The target is the HTH-type transcriptional regulator SarZ.

Target sequence: MNKNLELPTQEESNSPQLLLKNQVCFSLYSASNAMIRAYRPLLNELDLTYSQYLAMMVIWERNGINVKELGQELHLDSGTLTPLLKRLEVKEIITRQRSTQDERIRQVFLTNKGSELKKQALSVPNAIFCKSQLEIEELLLLKATCEKLLNNLQE

Starting minibinder sequence: GFRGMIEFIRRQVRSMRRLLRRLAREGYTEDQLEFIEALVLLLMQRIAMDLEEIARNPGGPNAGQHAREYTELYRQLQEIHAVIRAMLARVRQ

Folding the sequences together gives this model.
């Protein structure tokens, strides 16, 4: 260590920069896990996991979306997305089809069961919003900050 | 209970009005307005659900008062929604 640079004196077991309670990453991790747990009883009624629910929200908006675009919307690579879509297809909620224009392109379509499931899902965002007890200004700031962090951490 | 939810929604209405006034002064994006609209619609949905529940149990404690308070909050959310729709129309032109 340079003799002209001294670190602040710290007790060996108490480095504030390494305390869990001082970590933004742990706050984000813990809040995300708590939110996913809060979704679980609601999503169990739909027979969906949280990740499946997120995928379905995109598919409900964009029936026929190609798999590459779906992965981009969800920030998921193909190694994660492919098993997720396979499980949804086994549940008969979606089908996957090769494009007739370009067989390298896979598209995701809703089944009748998948379309009907959307109606049952309408209550899910309401329940989580009300349970959060956060005000709209807090939610808008939280969303913007998380999106900024995500964007800055992407290569 | 209904009282807790009414107070929660009342807080949201006040917060939304403050937020929309600030956005009108400072600028806003379509994405911000669409997000706020989504939450307005969720609160209106909650009110409708609770009013329906009150109607099924009209003899419940303070049922009449809760129904009147929910109805007024729904009207206020309709006003807020109309403001958001007008702002969306401007940004989309």
């Amino acid at each position: 260590m340079n003799k002209n640079l001294e670190l602040p004196t710290q007790e060996e077991s108490n480095s504030p920069q390494l305390l869990l309670k001082n970590q933004v990453c742990f706050s984000l991790y813990s809040a995300s896990n708590a939110m996913i747990r809060a979704y679980r009883p609601l999503l169990n009624e739909l027979d969906l996991t949280y990740s499946q629910y997120l995928a379905m929200m995109v598919i409900w908006e964009r029936n026929g979306i190609n798999v590459k675009e779906l992965g981009q919307e969800l920030h998921l690579d193909s190694g994660t997305l492919t098993p997720l879509l396979k499980r949804l297809e086994v549940k008969e909620i979606i089908t996957r089809q090769r494009s007739t224009q370009d067989e390298r392109i896979r598209q995701v379509f809703l089944t009748n069961k998948g379309s009907e499931l959307k109606k049952q899902a309408l209550s899910v965002p309401n329940a989580i919003f009300c349970k959060s007890q956060l005000e709209i200004e807090e939610l808008l700031l939280l969303k913007a900050t998380c999106e900024k962090l995500l964007n800055n951490l992407q290569e | 209970g209904f009282r807790g939810m009414i107070e929660f929604i009342r807080r949201q209405v006040r917060s939304m009005r403050r937020l929309l006034r600030r956005l009108a002064r400072e600028g806003y994006t379509e994405d911000q307005l669409e997000f706020i609209e989504a939450l307005v619609l969720l609160l209106m949905q909650r009110i409708a659900m609770d009013l329906e529940e009150i109607a099924r149990n009209p003899g419940g404690p303070n049922a009449g008062q809760h129904a009147r308070e929910y109805t007024e909050l729904y009207r206020q959310l309709q006003e807020i929604h109309a403001v958001i729709r007008a702002m969306l129309a401007r940004v989309r032109q």

All structures and binding effects described here are computed predictions, and none is an experimental measurement.

## Variant 1: positions 42 and 46

L42R + R46K is expected to hurt binding relative to the starting design, which serves as the first template. On the binder's second helix, Leu42 lies against target Pro125, Asn126 and Phe129; arginine keeps the Pro125 contact and a backbone hydrogen bond to Asn126 but leaves the aromatic ring. Binder Arg46 hydrogen-bonds to target Asn126 and touches Cys130, whereas lysine only grazes Asn126. Either loss could account for the decline.

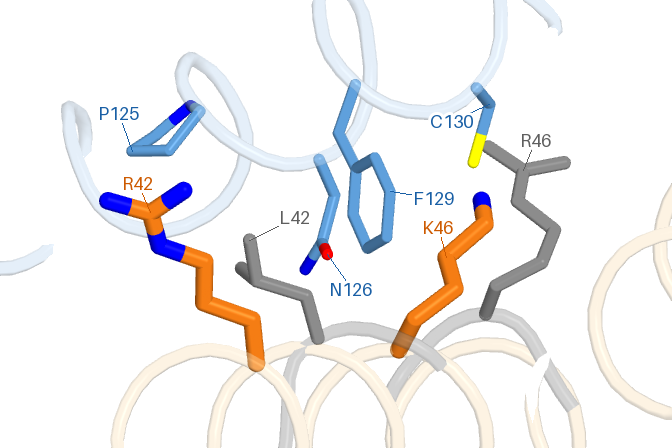
L42R + R46K beside target Pro125, Asn126, Phe129 and Cys130, with old side chains in gray, new ones in orange and target residues in blue. Here and below, any dashes link polar atoms that lie close in one sampled model; the description keeps to bonds found in a majority of the models.

## Variant 2: positions 5 and 19

By the score, M5F + L19Y is far inferior. In the template's first helix, Met5 touches target Cys130, and Leu19 meets target Glu137 and Leu140. The variant cannot be placed reliably on the target, so its contacts are unknown. One or both aromatic rings may be too bulky for these sites.

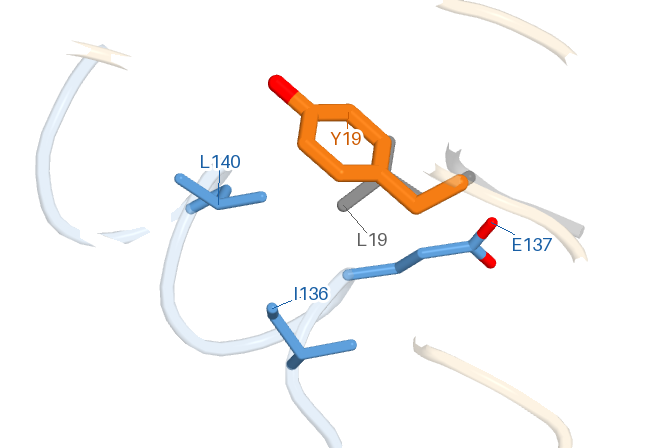
L19Y with target Ile136, Glu137 and Leu140.

## Variant 3: positions 11, 35 and 39

R11Q + F35W + L39Y is expected to hurt. Binder Gln11 gains a hydrogen bond to target Glu135, which arginine hardly reached. Binder Trp35 adds target Ile136 to its predecessor's contacts, and Tyr39 keeps those of leucine, but the intervening Ile36 loses its hold on target Ile136. The larger rings may crowd this hydrophobic patch, and the tyrosine hydroxyl may be costly to bury.

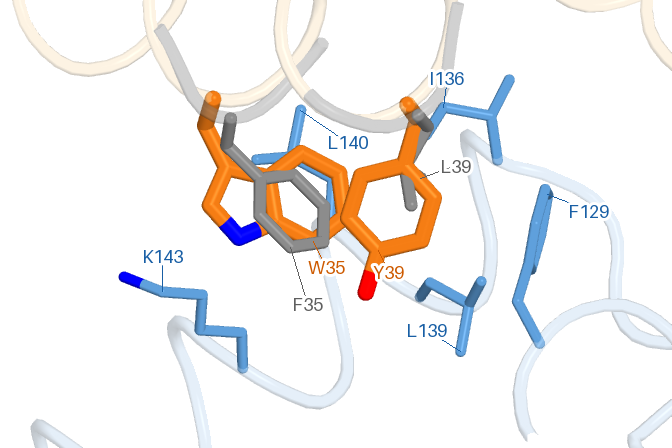
F35W + L39Y with target Phe129, Ile136, Leu139, Leu140 and Lys143.

## Variant 4: positions 5 and 19

M5I + L19V is superior by the score and becomes the template. Both positions actually lose contacts: binder Ile5 no longer reaches target Cys130, and Val19 keeps target Glu137 but releases Leu140. Between them, however, binder Gln12 now meets target Ile136, and Ser15 hydrogen-bonds to the backbone of target Glu137. Shorter side chains may let the first helix settle more favorably, although neither substitution can be credited alone.

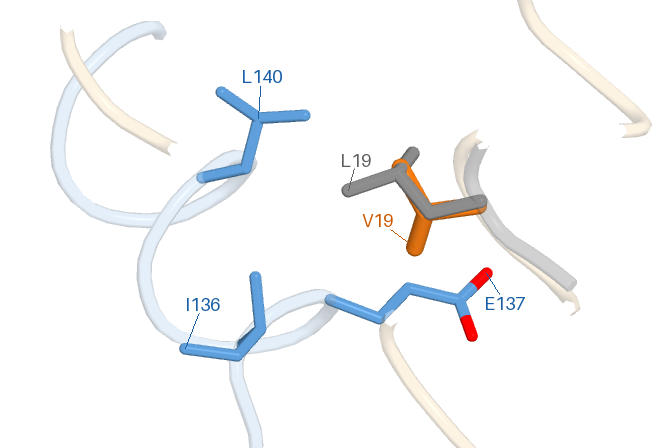
L19V with target Ile136, Glu137 and Leu140.

## Variant 5: positions 5, 12 and 48

I5M + Q12N + A48E leaves predicted binding about the same and is not carried forward. Binder Met5 regains target Cys130. Binder Asn12, shorter than glutamine, keeps the hydrogen bond to the target backbone at Ile136 but gives up the one at Leu134, along with packing against Phe129 and Ile136. Position 48 has no stable target contact in either form. Gains and losses may simply cancel.

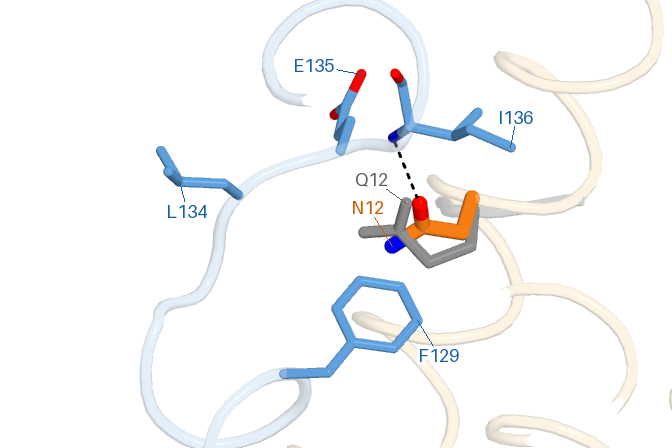
Q12N with target Phe129, Leu134, Glu135 and Ile136.

## Variant 6: positions 15, 32 and 39

S15I + Q32W + L39W is expected to hurt greatly, and no dependable bound structure emerges. Isoleucine lacks the hydroxyl of binder Ser15, a residue that hydrogen-bonds to the target backbone at Glu137. The tryptophans replace Gln32, which rests on target Leu140, and Leu39, which meets target Phe129 and Ile136. Excess bulk on both helices is a plausible cause.

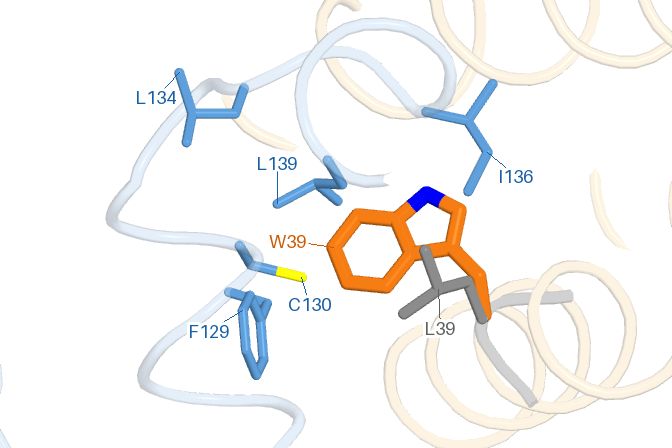
L39W with target Phe129, Cys130, Leu134, Ile136 and Leu139.

## Variant 7: positions 8, 22 and 45

The score rates F8Y + R22Q + Q45G inferior to the template. Binder Tyr8 trades packing against target Phe129 for hydrogen bonds to the backbone of Phe129 and Leu134. Replacing binder Arg22 removes a salt bridge to target Glu137, and Gly45 loses glutamine's hydrogen bond to the backbone of target Leu122. Glycine also tends to destabilize helices. The new polar contacts apparently do not repay these costs.

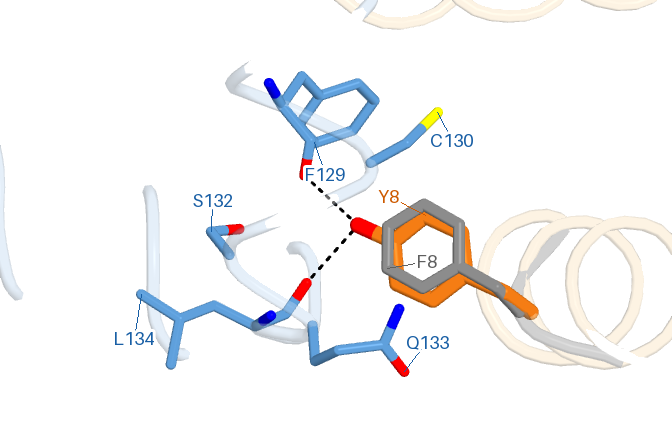
F8Y with target Phe129, Cys130, Ser132, Gln133 and Leu134.

## Variant 8: positions 22 and 43

R22Y + L43M is expected to hurt. Binder Met43 touches target Phe129 just as leucine does, but Tyr22 finds no lasting partner in place of the salt bridge to target Glu137. The bond from binder Ser15 to that glutamate's backbone also disappears. Variant 7 shares both losses, which suggests that the grip on Glu137 matters.

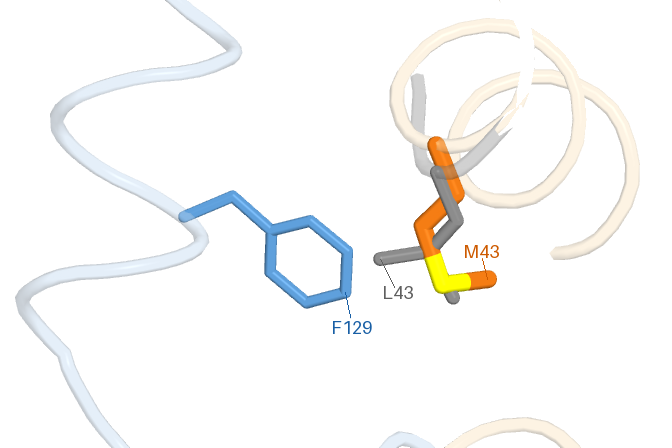
L43M with target Phe129.

## Variant 9: positions 42 and 48

L42A + A48E is about level with the template by the score and is not adopted. Binder Ala42 touches target Asn126 instead of Pro125 and Phe129, while Glu48 again stays out of contact. The lost packing carries no evident penalty, so a large hydrophobic side chain at position 42 seems dispensable in this template.

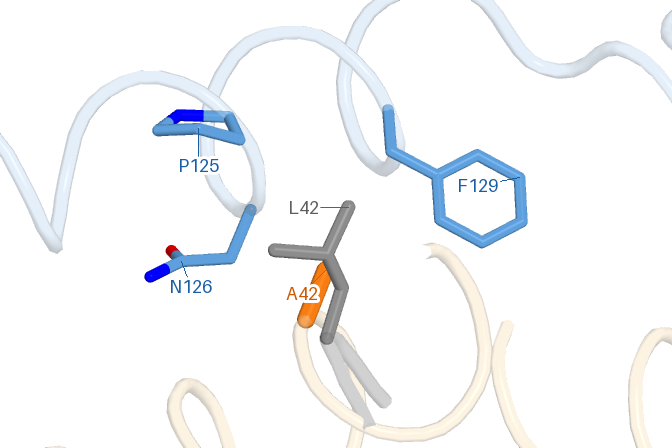
L42A with target Pro125, Asn126 and Phe129.

## Variant 10: positions 5, 12 and 16

I5M + Q12N + M16A is expected to help greatly, and all three substitutions enter the template. Binder Met5 returns to target Cys130, while Asn12 lies against target Glu135 and Ile136 and hydrogen-bonds to the latter's backbone. Where binder Met16 leaned on target Ile136, alanine only brushes it. On the second helix, Leu39 gains target Leu139, and Arg46 hydrogen-bonds to target Asn126.

Variant 5 contains the first two substitutions without benefit, which points to M16A, although that variant also carries A48E. A small residue at position 16 may give target Ile136 room to nestle between the binder's helices.

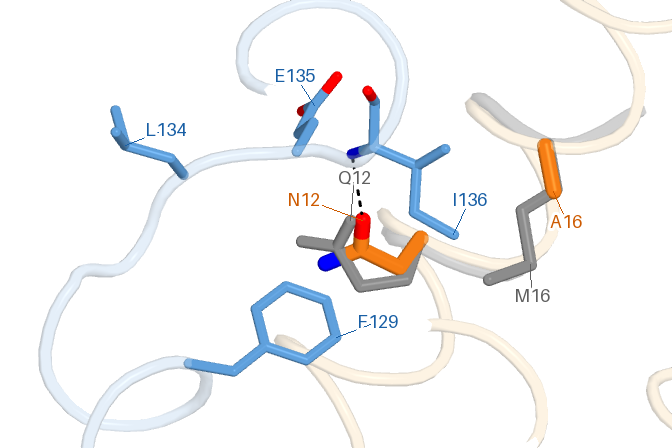
Q12N + M16A with target Phe129, Leu134, Glu135 and Ile136.

## Variant 11: positions 8, 35 and 46

Against the new template, F8Y + F35K + R46K is far inferior by the score. Binder Tyr8 again exchanges packing against target Phe129 for backbone hydrogen bonds. Unlike phenylalanine, binder Lys35 does not cover target Leu139 and Leu140, and although it pairs with target Glu147, it brings a positive charge near Lys143. Binder Lys46 loses the hydrogen bond to target Asn126. All three changes may contribute.

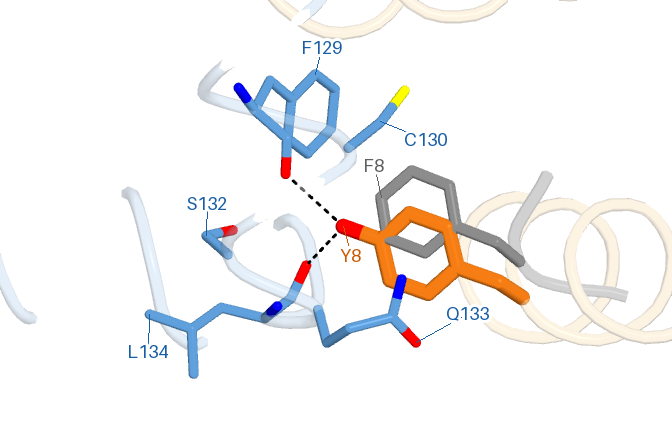
F8Y with target Phe129, Cys130, Ser132, Gln133 and Leu134.

## Variant 12: positions 8, 35 and 45

F8H + F35W + Q45F is expected to hurt severely. The smaller, more polar His8 keeps target Cys130 and Gln133 but loses Phe129. Binder Phe45 settles against target Asn126, which glutamine only skimmed. Trp35 retains phenylalanine's partners, yet nearby binder Gln32, Ile36 and Leu39 lose target Leu140, Ile136 and Leu139, respectively. As in variant 3, the indole may hold its neighbors off the surface.

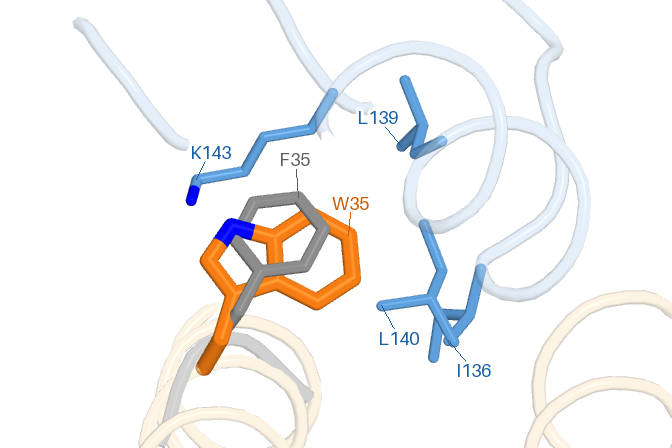
F35W with target Ile136, Leu139, Leu140 and Lys143.

## Variant 13: positions 11, 15 and 23

R11V + S15R + L23P proves far inferior by the score. Binder Val11 touches target Glu135 but cannot keep arginine's hydrogen bond to Gln133. Binder Arg15 forms a salt bridge to target Glu135 while Arg18 loses its own, and serine's bond to the target backbone is gone. Position 23 has no persistent contact before or after, but proline there could distort the first helix.

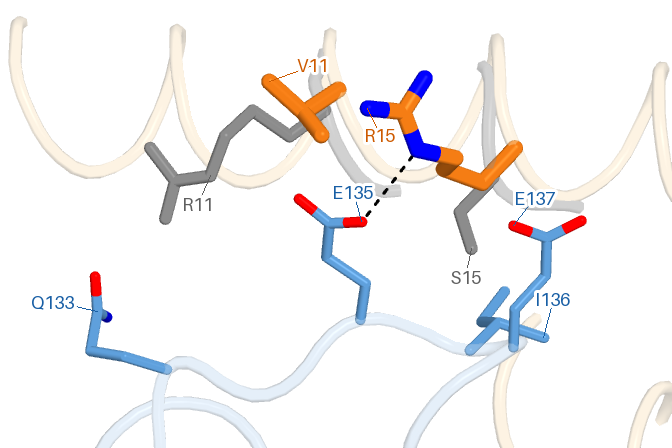
S15R + R11V with target Gln133, Glu135, Ile136 and Glu137.

## Variant 14: positions 11 and 35

The pair R11H + F35V is expected to hurt. The hydrogen bond from binder position 11 moves from target Gln133 to Glu135. Binder Val35 still reaches target Leu140 and Lys143 but falls short of Leu139, and binder Gln32 slips off Leu140. Thinner coverage of the two leucines is a likely explanation, though the change at position 11 may share responsibility.

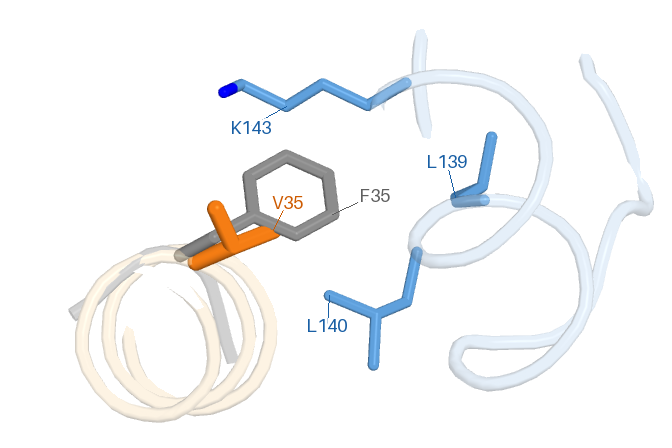
F35V with target Leu139, Leu140 and Lys143.

## Variant 15: positions 12, 18 and 35

By the score, N12M + R18N + F35M is inferior by a wide margin. Binder Met12 touches target Phe129 and Glu135 but lacks the amide that bonds to the Ile136 backbone. Binder Asn18 forfeits arginine's salt bridges to target Glu135 and Glu137. Since Met35 preserves the partners of phenylalanine, the polar losses on the first helix are the more apparent cause.

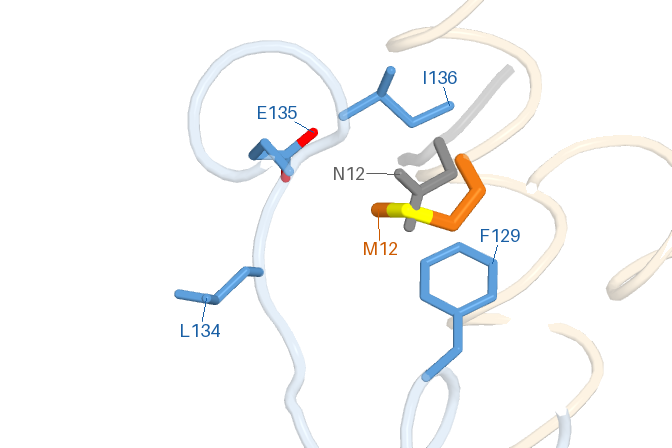
N12M with target Phe129, Leu134, Glu135 and Ile136.

## Variant 16: positions 5 and 32

M5I + Q32K is expected to make little difference, and the template stands. Binder Ile5 again lets go of target Cys130, while Lys32 rests on target Leu140 as glutamine does, presumably through its methylene groups. The contact made by Met5 therefore appears to contribute little.

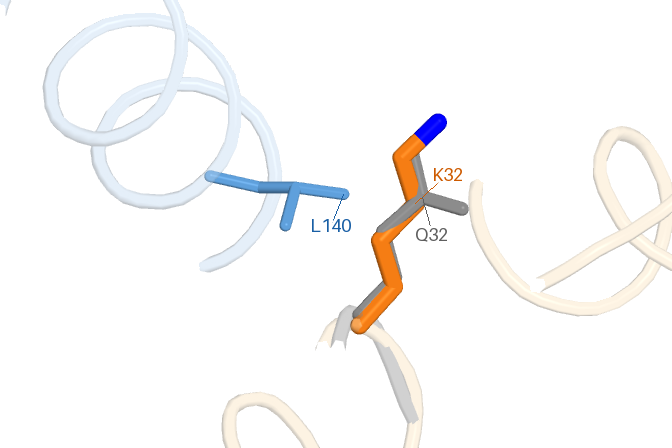
Q32K with target Leu140.

## Variant 17: positions 12 and 40

N12E + V40A is inferior by the score. The contacts alone do not explain this: binder Glu12 keeps those of asparagine and adds target Phe129, and Ala40 loses only a marginal touch on target Ile136. A carboxylate near target Glu135 may be repelled, or the smaller residue at position 40 may loosen the binder's own packing.

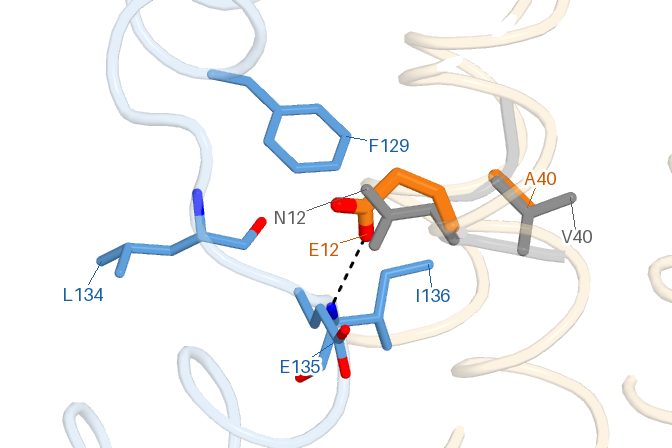
N12E + V40A with target Phe129, Leu134, Glu135 and Ile136.

## Variant 18: positions 19, 23 and 43

V19K + L23K + L43F is expected to hurt greatly. Binder Lys19 touches target Glu137, as valine does, without forming a salt bridge, and position 23 remains out of contact. Binder Phe43 keeps target Phe129 and adds Ile136, but binder Phe8 loses Phe129, and Arg11 loses its bond to target Gln133. The new ring may displace Phe8 from a shared site.

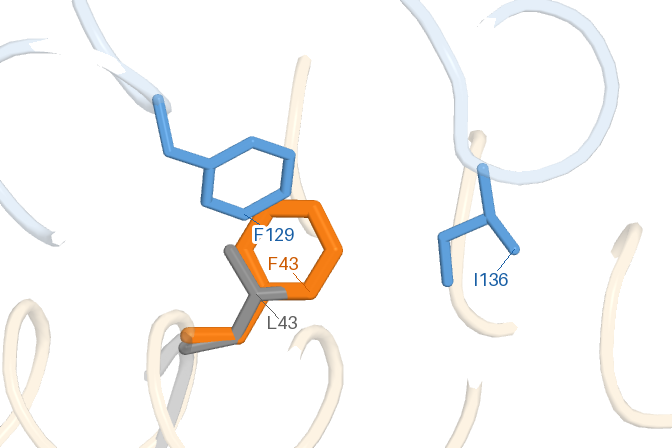
L43F with target Phe129 and Ile136.

## The resulting design

Variant 10 is the best of the series and far superior to the start by the score. It carries Q12N + M16A + L19V, position 5 having returned to methionine, and its interface is predicted with confidence.

Final sequence: GFRGMIEFIRRNVRSARRVLRRLAREGYTEDQLEFIEALVLLLMQRIAMDLEEIARNPGGPNAGQHAREYTELYRQLQEIHAVIRAMLARVRQ

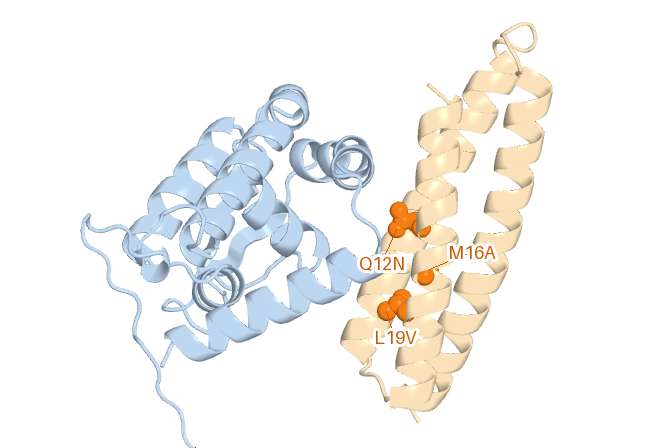
The whole final complex, with the target in pale blue, the binder in pale orange and side chains that differ from the start as orange spheres.

## What SarZ asks of a binder

The predictions favor closely fitted hydrophobic coverage of target Phe129, Ile136, Leu139 and Leu140. Binder Phe8, Leu39 and Leu43 gather around the target's phenylalanine, Ile36 meets its isoleucine, and Phe35 covers its two leucines. Beside this patch, compact side chains are preferred, with alanine at binder position 16 and valine at 19.

The polar contacts center on the target's acidic stretch from Glu135 to Glu137. Here the predictions favor short, neutral hydrogen-bonding residues, binder Asn12 and Ser15, against the backbone, with Arg18 and Arg22 pairing with the carboxylates. Binder Arg11 and Arg46 add hydrogen bonds to target Gln133 and Asn126. Binder positions 5, 32 and 48 appear tolerant of some change, as does 42 of alanine.

The changes to avoid are inferred from combined substitutions, so each is less certain alone. They include polar rings at binder position 8, replacements for Phe35, aromatic bulk at 19, 39 or 43, large residues at 15, acidic or nonpolar residues at 12, loss of the interface arginines, and proline or glycine within the helices. Against this surface, the predictions reward fit and well-placed polar groups over added side-chain size.